The nanobody covered a helical surface of its target, a ribbon-helix-helix CopG domain-containing protein, where acidic side chains lay beside nonpolar ones. All structures and effects on binding described here were computed, and none was tested by experiment.

Target sequence: MSTVLHRLSEEMGIEESELVSRGVRAYLRSELGKIEAQLYALCHKHGIKSIYELERAIEKGEVVESDVLDDLMRMDYLESEKTKLKNRLKDVK

Starting nanobody: QVQLVETGGGLVQAGGSLRLSCATSGFTSPIANSGWYRQAPGKERELVASILLSGRTMYADSVKGRFTISRDNAKNTISLEMNSLKPDDTAVYYCNITLVSNFSKQNWGQGTQVTVSS

Predicted complex (target, then binder):
Amino acid sequence: MSTVLHRLSEEMGIEESELVSRGVRAYLRSELGKIEAQLYALCHKHGIKSIYELERAIEKGEVVESDVLDDLMRMDYLESEKTKLKNRLKDVK
Amino acid sequence: QVQLVETGGGLVQAGGSLRLSCATSGFTSPIANSGWYRQAPGKERELVASILLSGRTMYADSVKGRFTISRDNAKNTISLEMNSLKPDDTAVYYCNITLVSNFSKQNWGQGTQVTVSS
């Protein structure tokens, strides 16, 4: 593995540490994109832009919470994962 | 083998308080949703309160302002503070969790009886 990284570093003219950093960022951005696509699909299903609109609809009595609980759990989980990925992106040097 | 054990049920006079506790174990996945449900004789099991992964809470209209759900992730416990209890709150109360590893499976405790006398 380190031999491959060294070879790529020389071939591409990028320091090994920078190549690793760029690779990690690219991976995290790809994972973030998958999360955002899933959130978009769930939001589109419910005609909303974010989980907060669904919560407000429940509070107003426009939607019964038990009818949407599974999608609410999924949105809540995905929002948490999105935040984690965004924070990891900030930490990559 | 997810395990949920409820404690804290009992007999209490109307206007009184109880605190239910649910000890959870036997899993490594994050909890997507934690909740308390209840079932009175002759009625269907209903949601009482729940906490999502984010910490966001939801309450049945019949208990808003009187009941408070909380969790302690360090102790793997889920609690329900029940105040201003009414005879209509009489039921078996069940703890429930849904794990991120399997959103389609609800994991139930055995239940604890709460009886509110007039």

Residues are numbered sequentially along each chain, without an antibody numbering scheme, and every substitution was in the binder. Initially, CDR2 lay across target Y52, E55, E65, L72, M73, D76 and Y77. CDR1 touched target M73, and CDR3 covered M73, R74 and Y77. Each variant was made from and compared with the working design, the best sequence up to that point.

The first variant combined M58->Y in CDR2 with V100->L in CDR3 and ranked about level with the start. The tyrosine kept methionine's contacts with target E65 and L72 and added E55 and I58, while leucine, like valine, touched target Y77. Elsewhere, binder S50 gained a hydrogen bond, but binder L52 and F103 lost some packing. The starting sequence remained the working design.

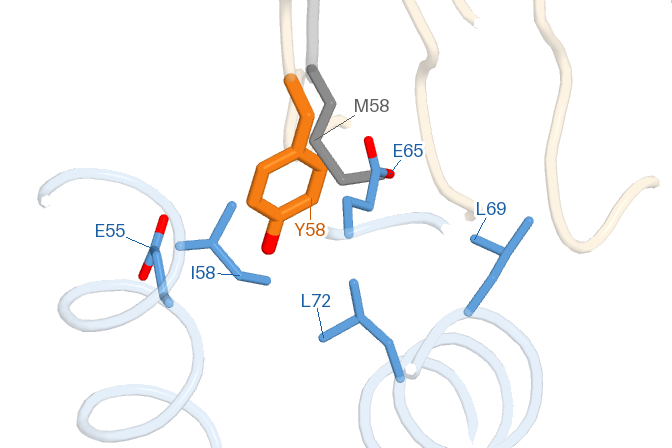
M58->Y is shown near target E55, I58, E65 and L72, with the old side chain gray, the new one orange and target residues blue. These views use one predicted model apiece and draw its polar contacts as dashes; only those that persist from model to model count as bonds in the text.

Pairing S50->H with L53->R left predicted affinity essentially unchanged, and neither was kept. Histidine formed a hydrogen bond to target E65, which serine had only grazed. Arginine preserved the backbone hydrogen bond to target D76, but left Y77 and lay near the positively charged K84.

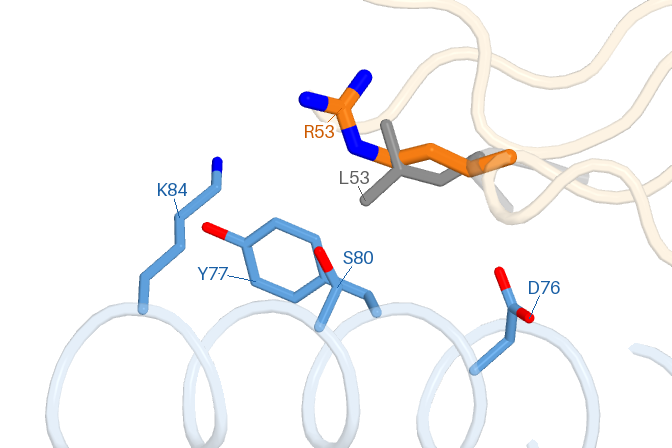
L53->R is shown with target D76, Y77, S80 and K84.

Alone, L53->R was predicted to impair binding. It again traded packing against target Y77 for a likely repulsion from K84. The comparison suggested that histidine at binder position 50 had offset this cost in the preceding variant.

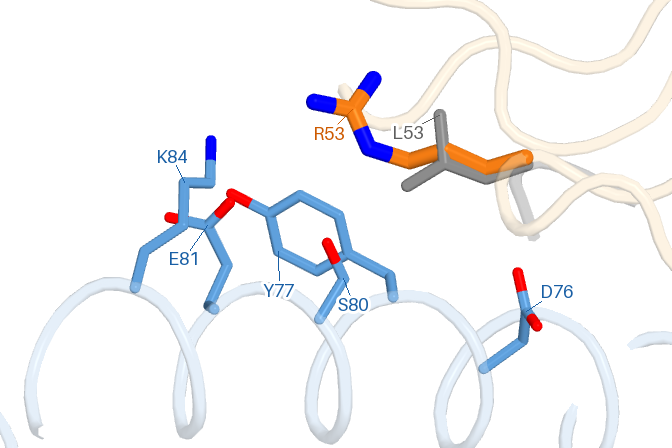
Target D76, Y77, E81 and K84 accompany L53->R.

L53->F was predicted to bind better and entered the working design. Phenylalanine retained the backbone bond to target D76 and the contact with Y77, and it also reached S80. A broad, uncharged ring apparently covered this part of the helix more fully than leucine did.

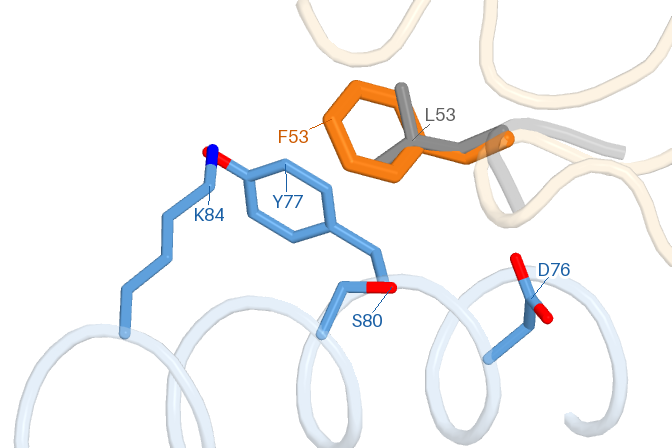
L53->F appears beside target D76, Y77 and S80.

With L52->N, predicted affinity was lower. Leucine had rested against target L72, M73 and D76, whereas asparagine contacted only D76, and binder M58 also lost target L72. A new hydrogen bond to D76 seemingly could not repay the lost nonpolar packing, and leucine stayed.

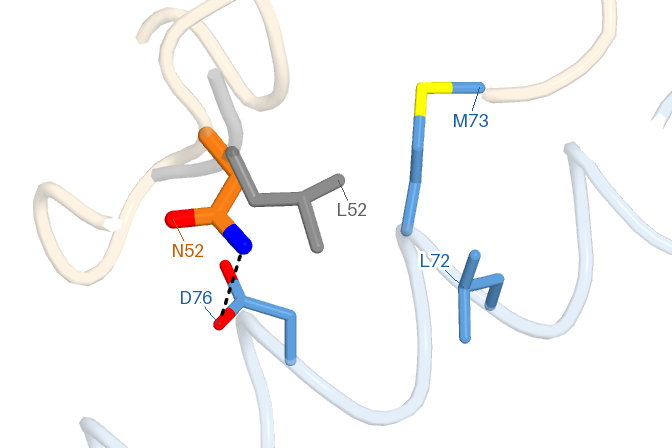
L52->N is shown with target L72, M73 and D76.

Together, N33->Y in CDR1 and R56->Y in CDR2 were predicted to improve binding, and both were carried forward. Binder Y33 extended its position's reach from target M73 to L69 as well. Position 56 gave up a salt bridge to target E55 and contact with target Y52, instead lying against E55 and hydrogen bonding to E59. Binder S50 also gained a hydrogen bond to target E65. The benefit could not be assigned to either substitution alone.

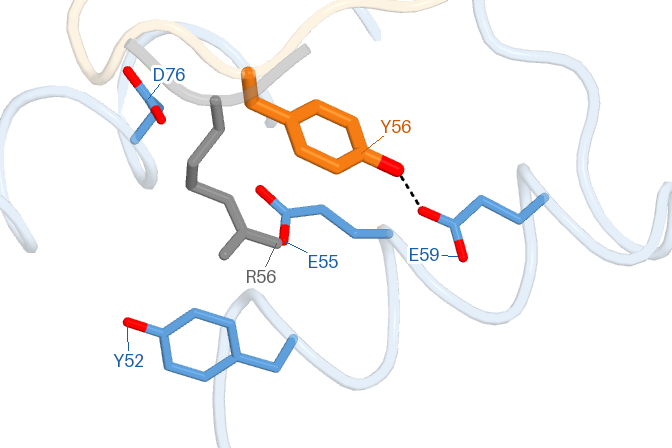
R56->Y appears with target Y52, E55 and E59.

The F53->T variant ranked lower. Its backbone still bonded to target D76, but the short threonine reached neither Y77 nor S80, supporting the inference that the ring's packing mattered.

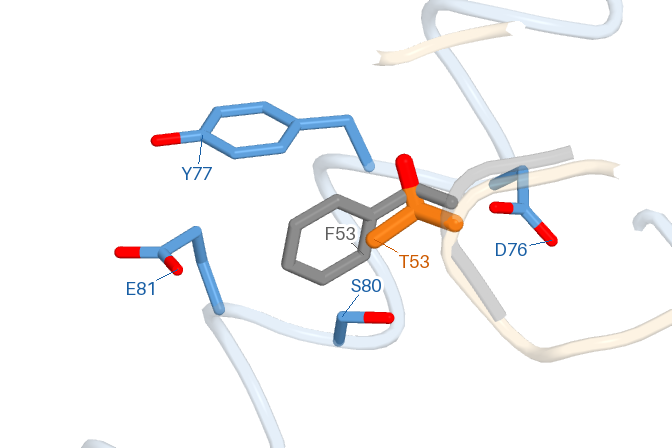
Target D76, Y77 and S80 are drawn around F53->T.

In CDR3, F103->A was predicted to bind worse. Phenylalanine had covered target M73, R74 and Y77, while alanine merely brushed D70 and M73. Binder L52 lost its contact with target M73 too, so removing the ring may have loosened neighboring packing.

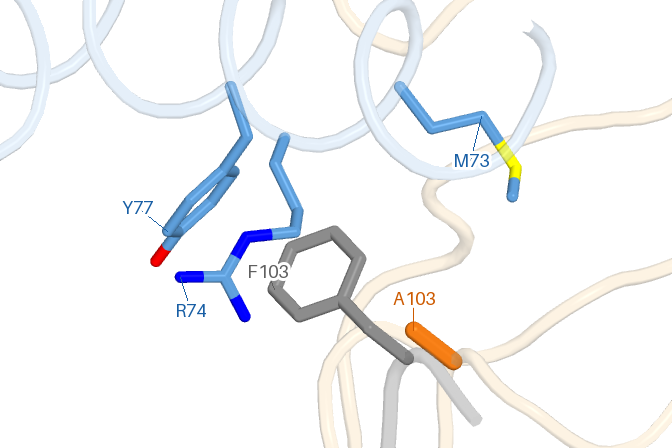
F103->A is shown against target M73, R74 and Y77.

The reversion Y56->R, combined with T98->I, lowered predicted affinity. Arginine recovered the salt bridge to target E55, but the hydrogen bonds from binder position 56 to target E59 and from binder S50 to target E65 disappeared. Isoleucine touched target M73 as threonine had. Either substitution could have been responsible, and both were discarded.

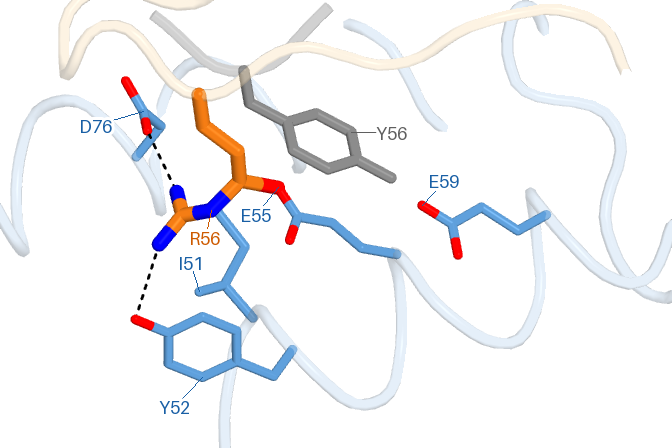
Y56->R appears near target Y52, E55 and E59.

A variant carrying L52->Y and M58->L ranked higher and became the working design. Binder Y52 kept leucine's contacts with target L72, M73 and D76, added L69, and hydrogen bonded to E65. Binder L58 still touched target E65 but exchanged L72 for I58. Tyrosine plausibly suited this mixed patch by offering a ring to the nonpolar residues and a hydroxyl to the carboxylate, although its effect was not isolated.

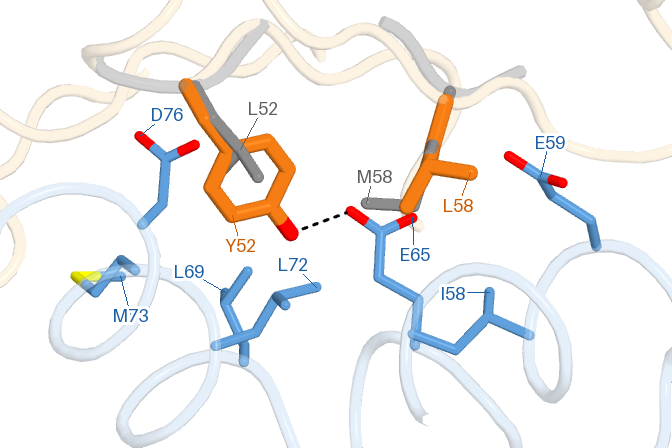
L52->Y and M58->L are shown with target I58, E65, L69, L72, M73 and D76.

Predicted affinity was far lower when S50->N accompanied Y52->N. Both original side chains had hydrogen bonded to target E65, and the tyrosine had supplied extensive packing. The variant could not be placed reliably on the target, so its own contacts offered no explanation.

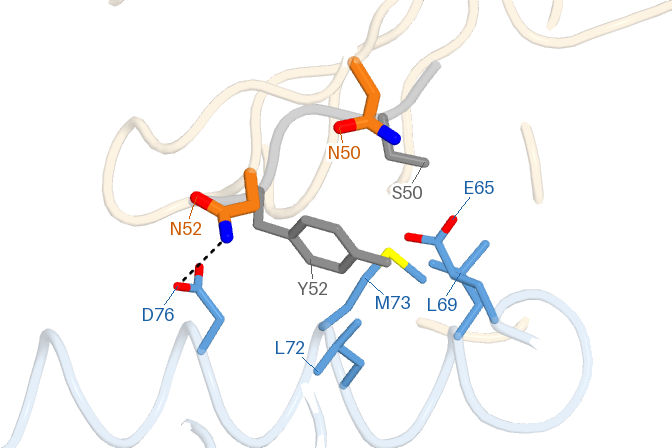
Y52->N and S50->N are drawn with target E65, L69, L72, M73 and D76.

Y52->R was predicted to impair binding. Arginine formed salt bridges with target E55 and D76, but lost L69, M73 and the hydrogen bond to E65. Binder S50 and framework residue L47 also disengaged from target E65. Even on this acidic surface, complementary charge appeared to be a poor exchange for tyrosine's fit.

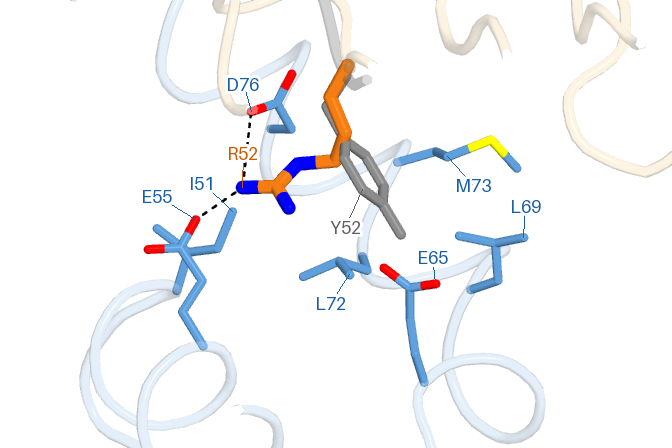
Y52->R appears among target E55, E65, L69, M73 and D76.

Combining Y33->T with F53->L gave a variant predicted to bind much worse. Threonine retained target M73 but lost L69, and leucine kept the backbone bond to target D76 without the packing against Y77 and S80. Binder L47 and S50 again lost target E65. The large penalty may have reflected weakening at several sites at once.

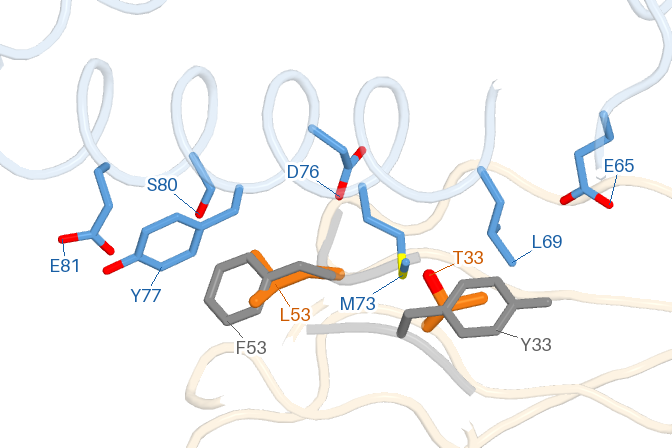
F53->L and Y33->T are shown with target L69, M73, Y77 and S80.

L58->Y with F103->H ranked below the working design. Tyrosine touched the same target residues as leucine, I58 and E65, whereas histidine kept only target R74, losing M73 and Y77. Binder L47 also lost target E65. The smaller, more polar ring at position 103 was a plausible cause, though not a separately tested one.

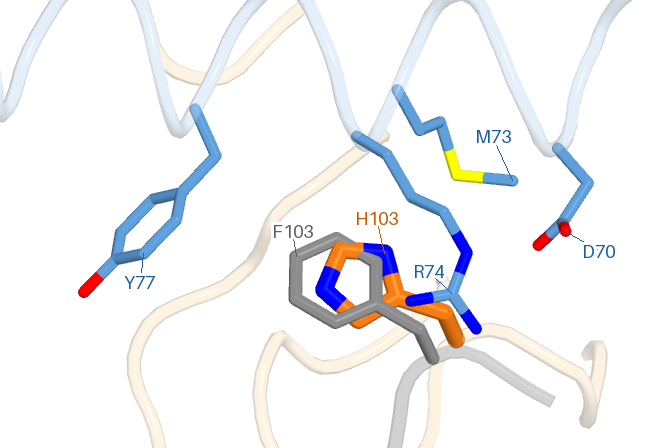
Target D70, M73, R74 and Y77 are drawn beside F103->H.

The pair Y52->L and V100->I had lower predicted affinity. Leucine still met target L72, M73 and D76 but lacked tyrosine's contact with L69 and hydrogen bond to E65, and binder L47 lost target E65 as well. Isoleucine preserved valine's contact with target Y77, so the contacts pointed to position 52 without excluding an effect at 100.

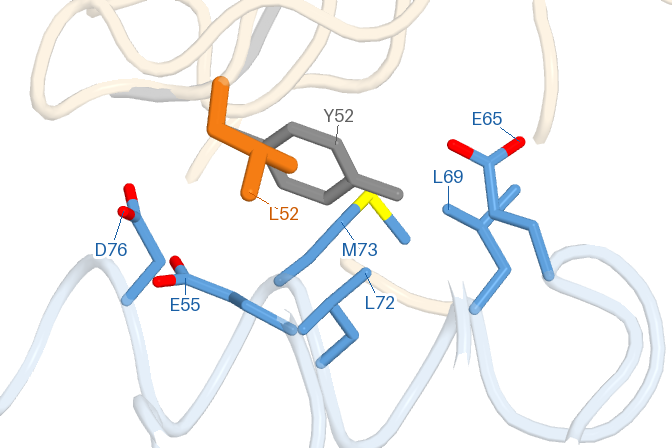
Y52->L is shown near target E65, L69, L72 and M73.

Y33->M together with T98->D made little difference to predicted binding and was not adopted. Methionine covered target L69 and M73 as tyrosine had, suggesting that reach mattered more there than aromaticity. Aspartate still touched target M73 but lay near the similarly charged D70, while binder A32 gained contact with target M73. Opposing effects may have canceled.

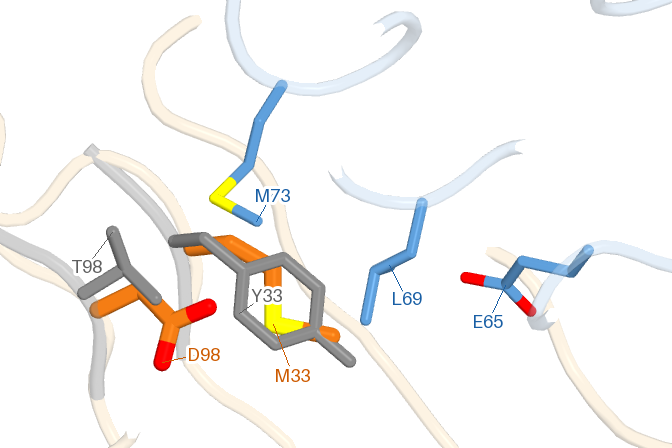
Y33->M and T98->D appear with target E65, L69 and M73.

The single substitution Y52->V ranked far lower. Of tyrosine's target partners, valine retained only D76, and binder L47 lost target E65, although binder Y56 gained packing against target E59. Nonpolar character was apparently insufficient in a side chain too short to span the patch.

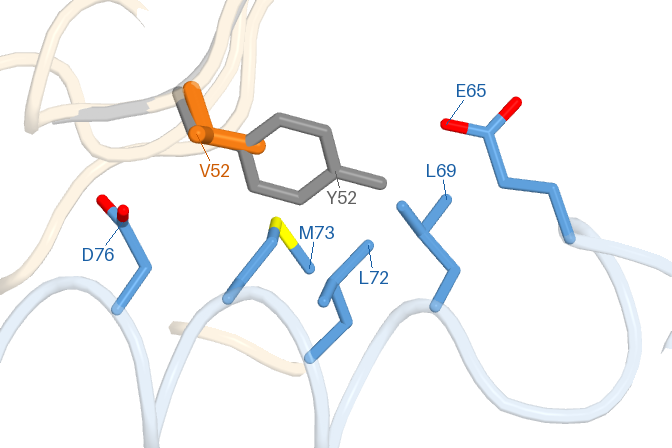
Y52->V is drawn with target E65, L69, L72, M73 and D76.

S54->I was predicted to bind worse. Serine had hydrogen bonded to target D76 through both backbone and side chain. Isoleucine kept the backbone bond and rested against target D76 and S80, but that packing probably failed to replace the hydroxyl's bond to the carboxylate.

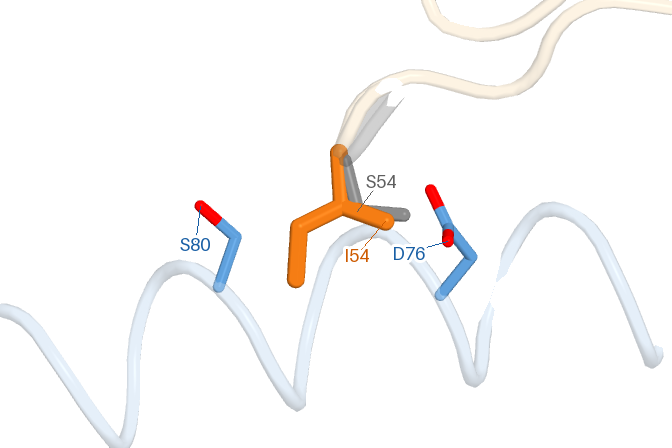
S54->I is shown beside target D76 and S80.

The best design overall carried N33->Y, L52->Y, L53->F, R56->Y and M58->L. It was predicted to bind far better than the starting nanobody, and its interface was modeled with confidence.

Final sequence: QVQLVETGGGLVQAGGSLRLSCATSGFTSPIAYSGWYRQAPGKERELVASIYFSGYTLYADSVKGRFTISRDNAKNTISLEMNSLKPDDTAVYYCNITLVSNFSKQNWGQGTQVTVSS

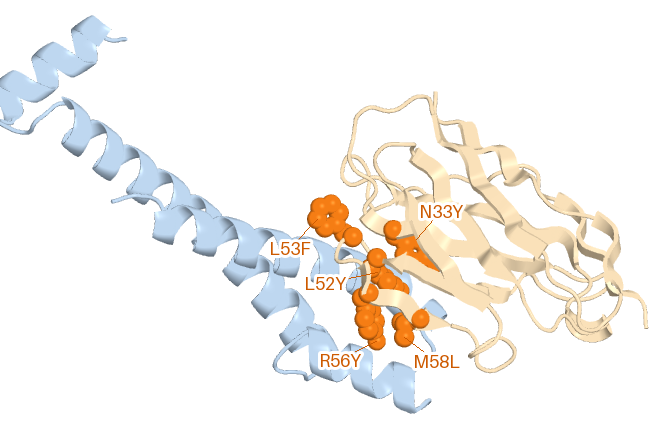
The whole final complex is shown with the target pale blue, the binder pale orange and side chains that differ from the start as orange spheres.

The predictions favored a binder that covered target L69, L72, M73 and Y77 with large, uncharged side chains and offered hydrogen bonds to the adjacent acids. CDR2 carried most of this interface. Its preferred residues were tyrosine at 52, spanning the nonpolar patch and bonding to target E65, phenylalanine at 53 against target Y77 and S80, and serine at 54 for target D76. Binder Y56 and L58, each adopted as half of a pair, covered the region around target E55, I58 and E59, while binder L47 and S50 met target E65. In the other loops, the predictions favored phenylalanine at 103 and a side chain at 33 long enough to reach target L69. They disfavored shrinking the aromatic residues, placing positive charge at binder position 53 near target K84, replacing the hydroxyl at 54 with nonpolar bulk, and giving up packing at 52 for a hydrogen bond or salt bridge.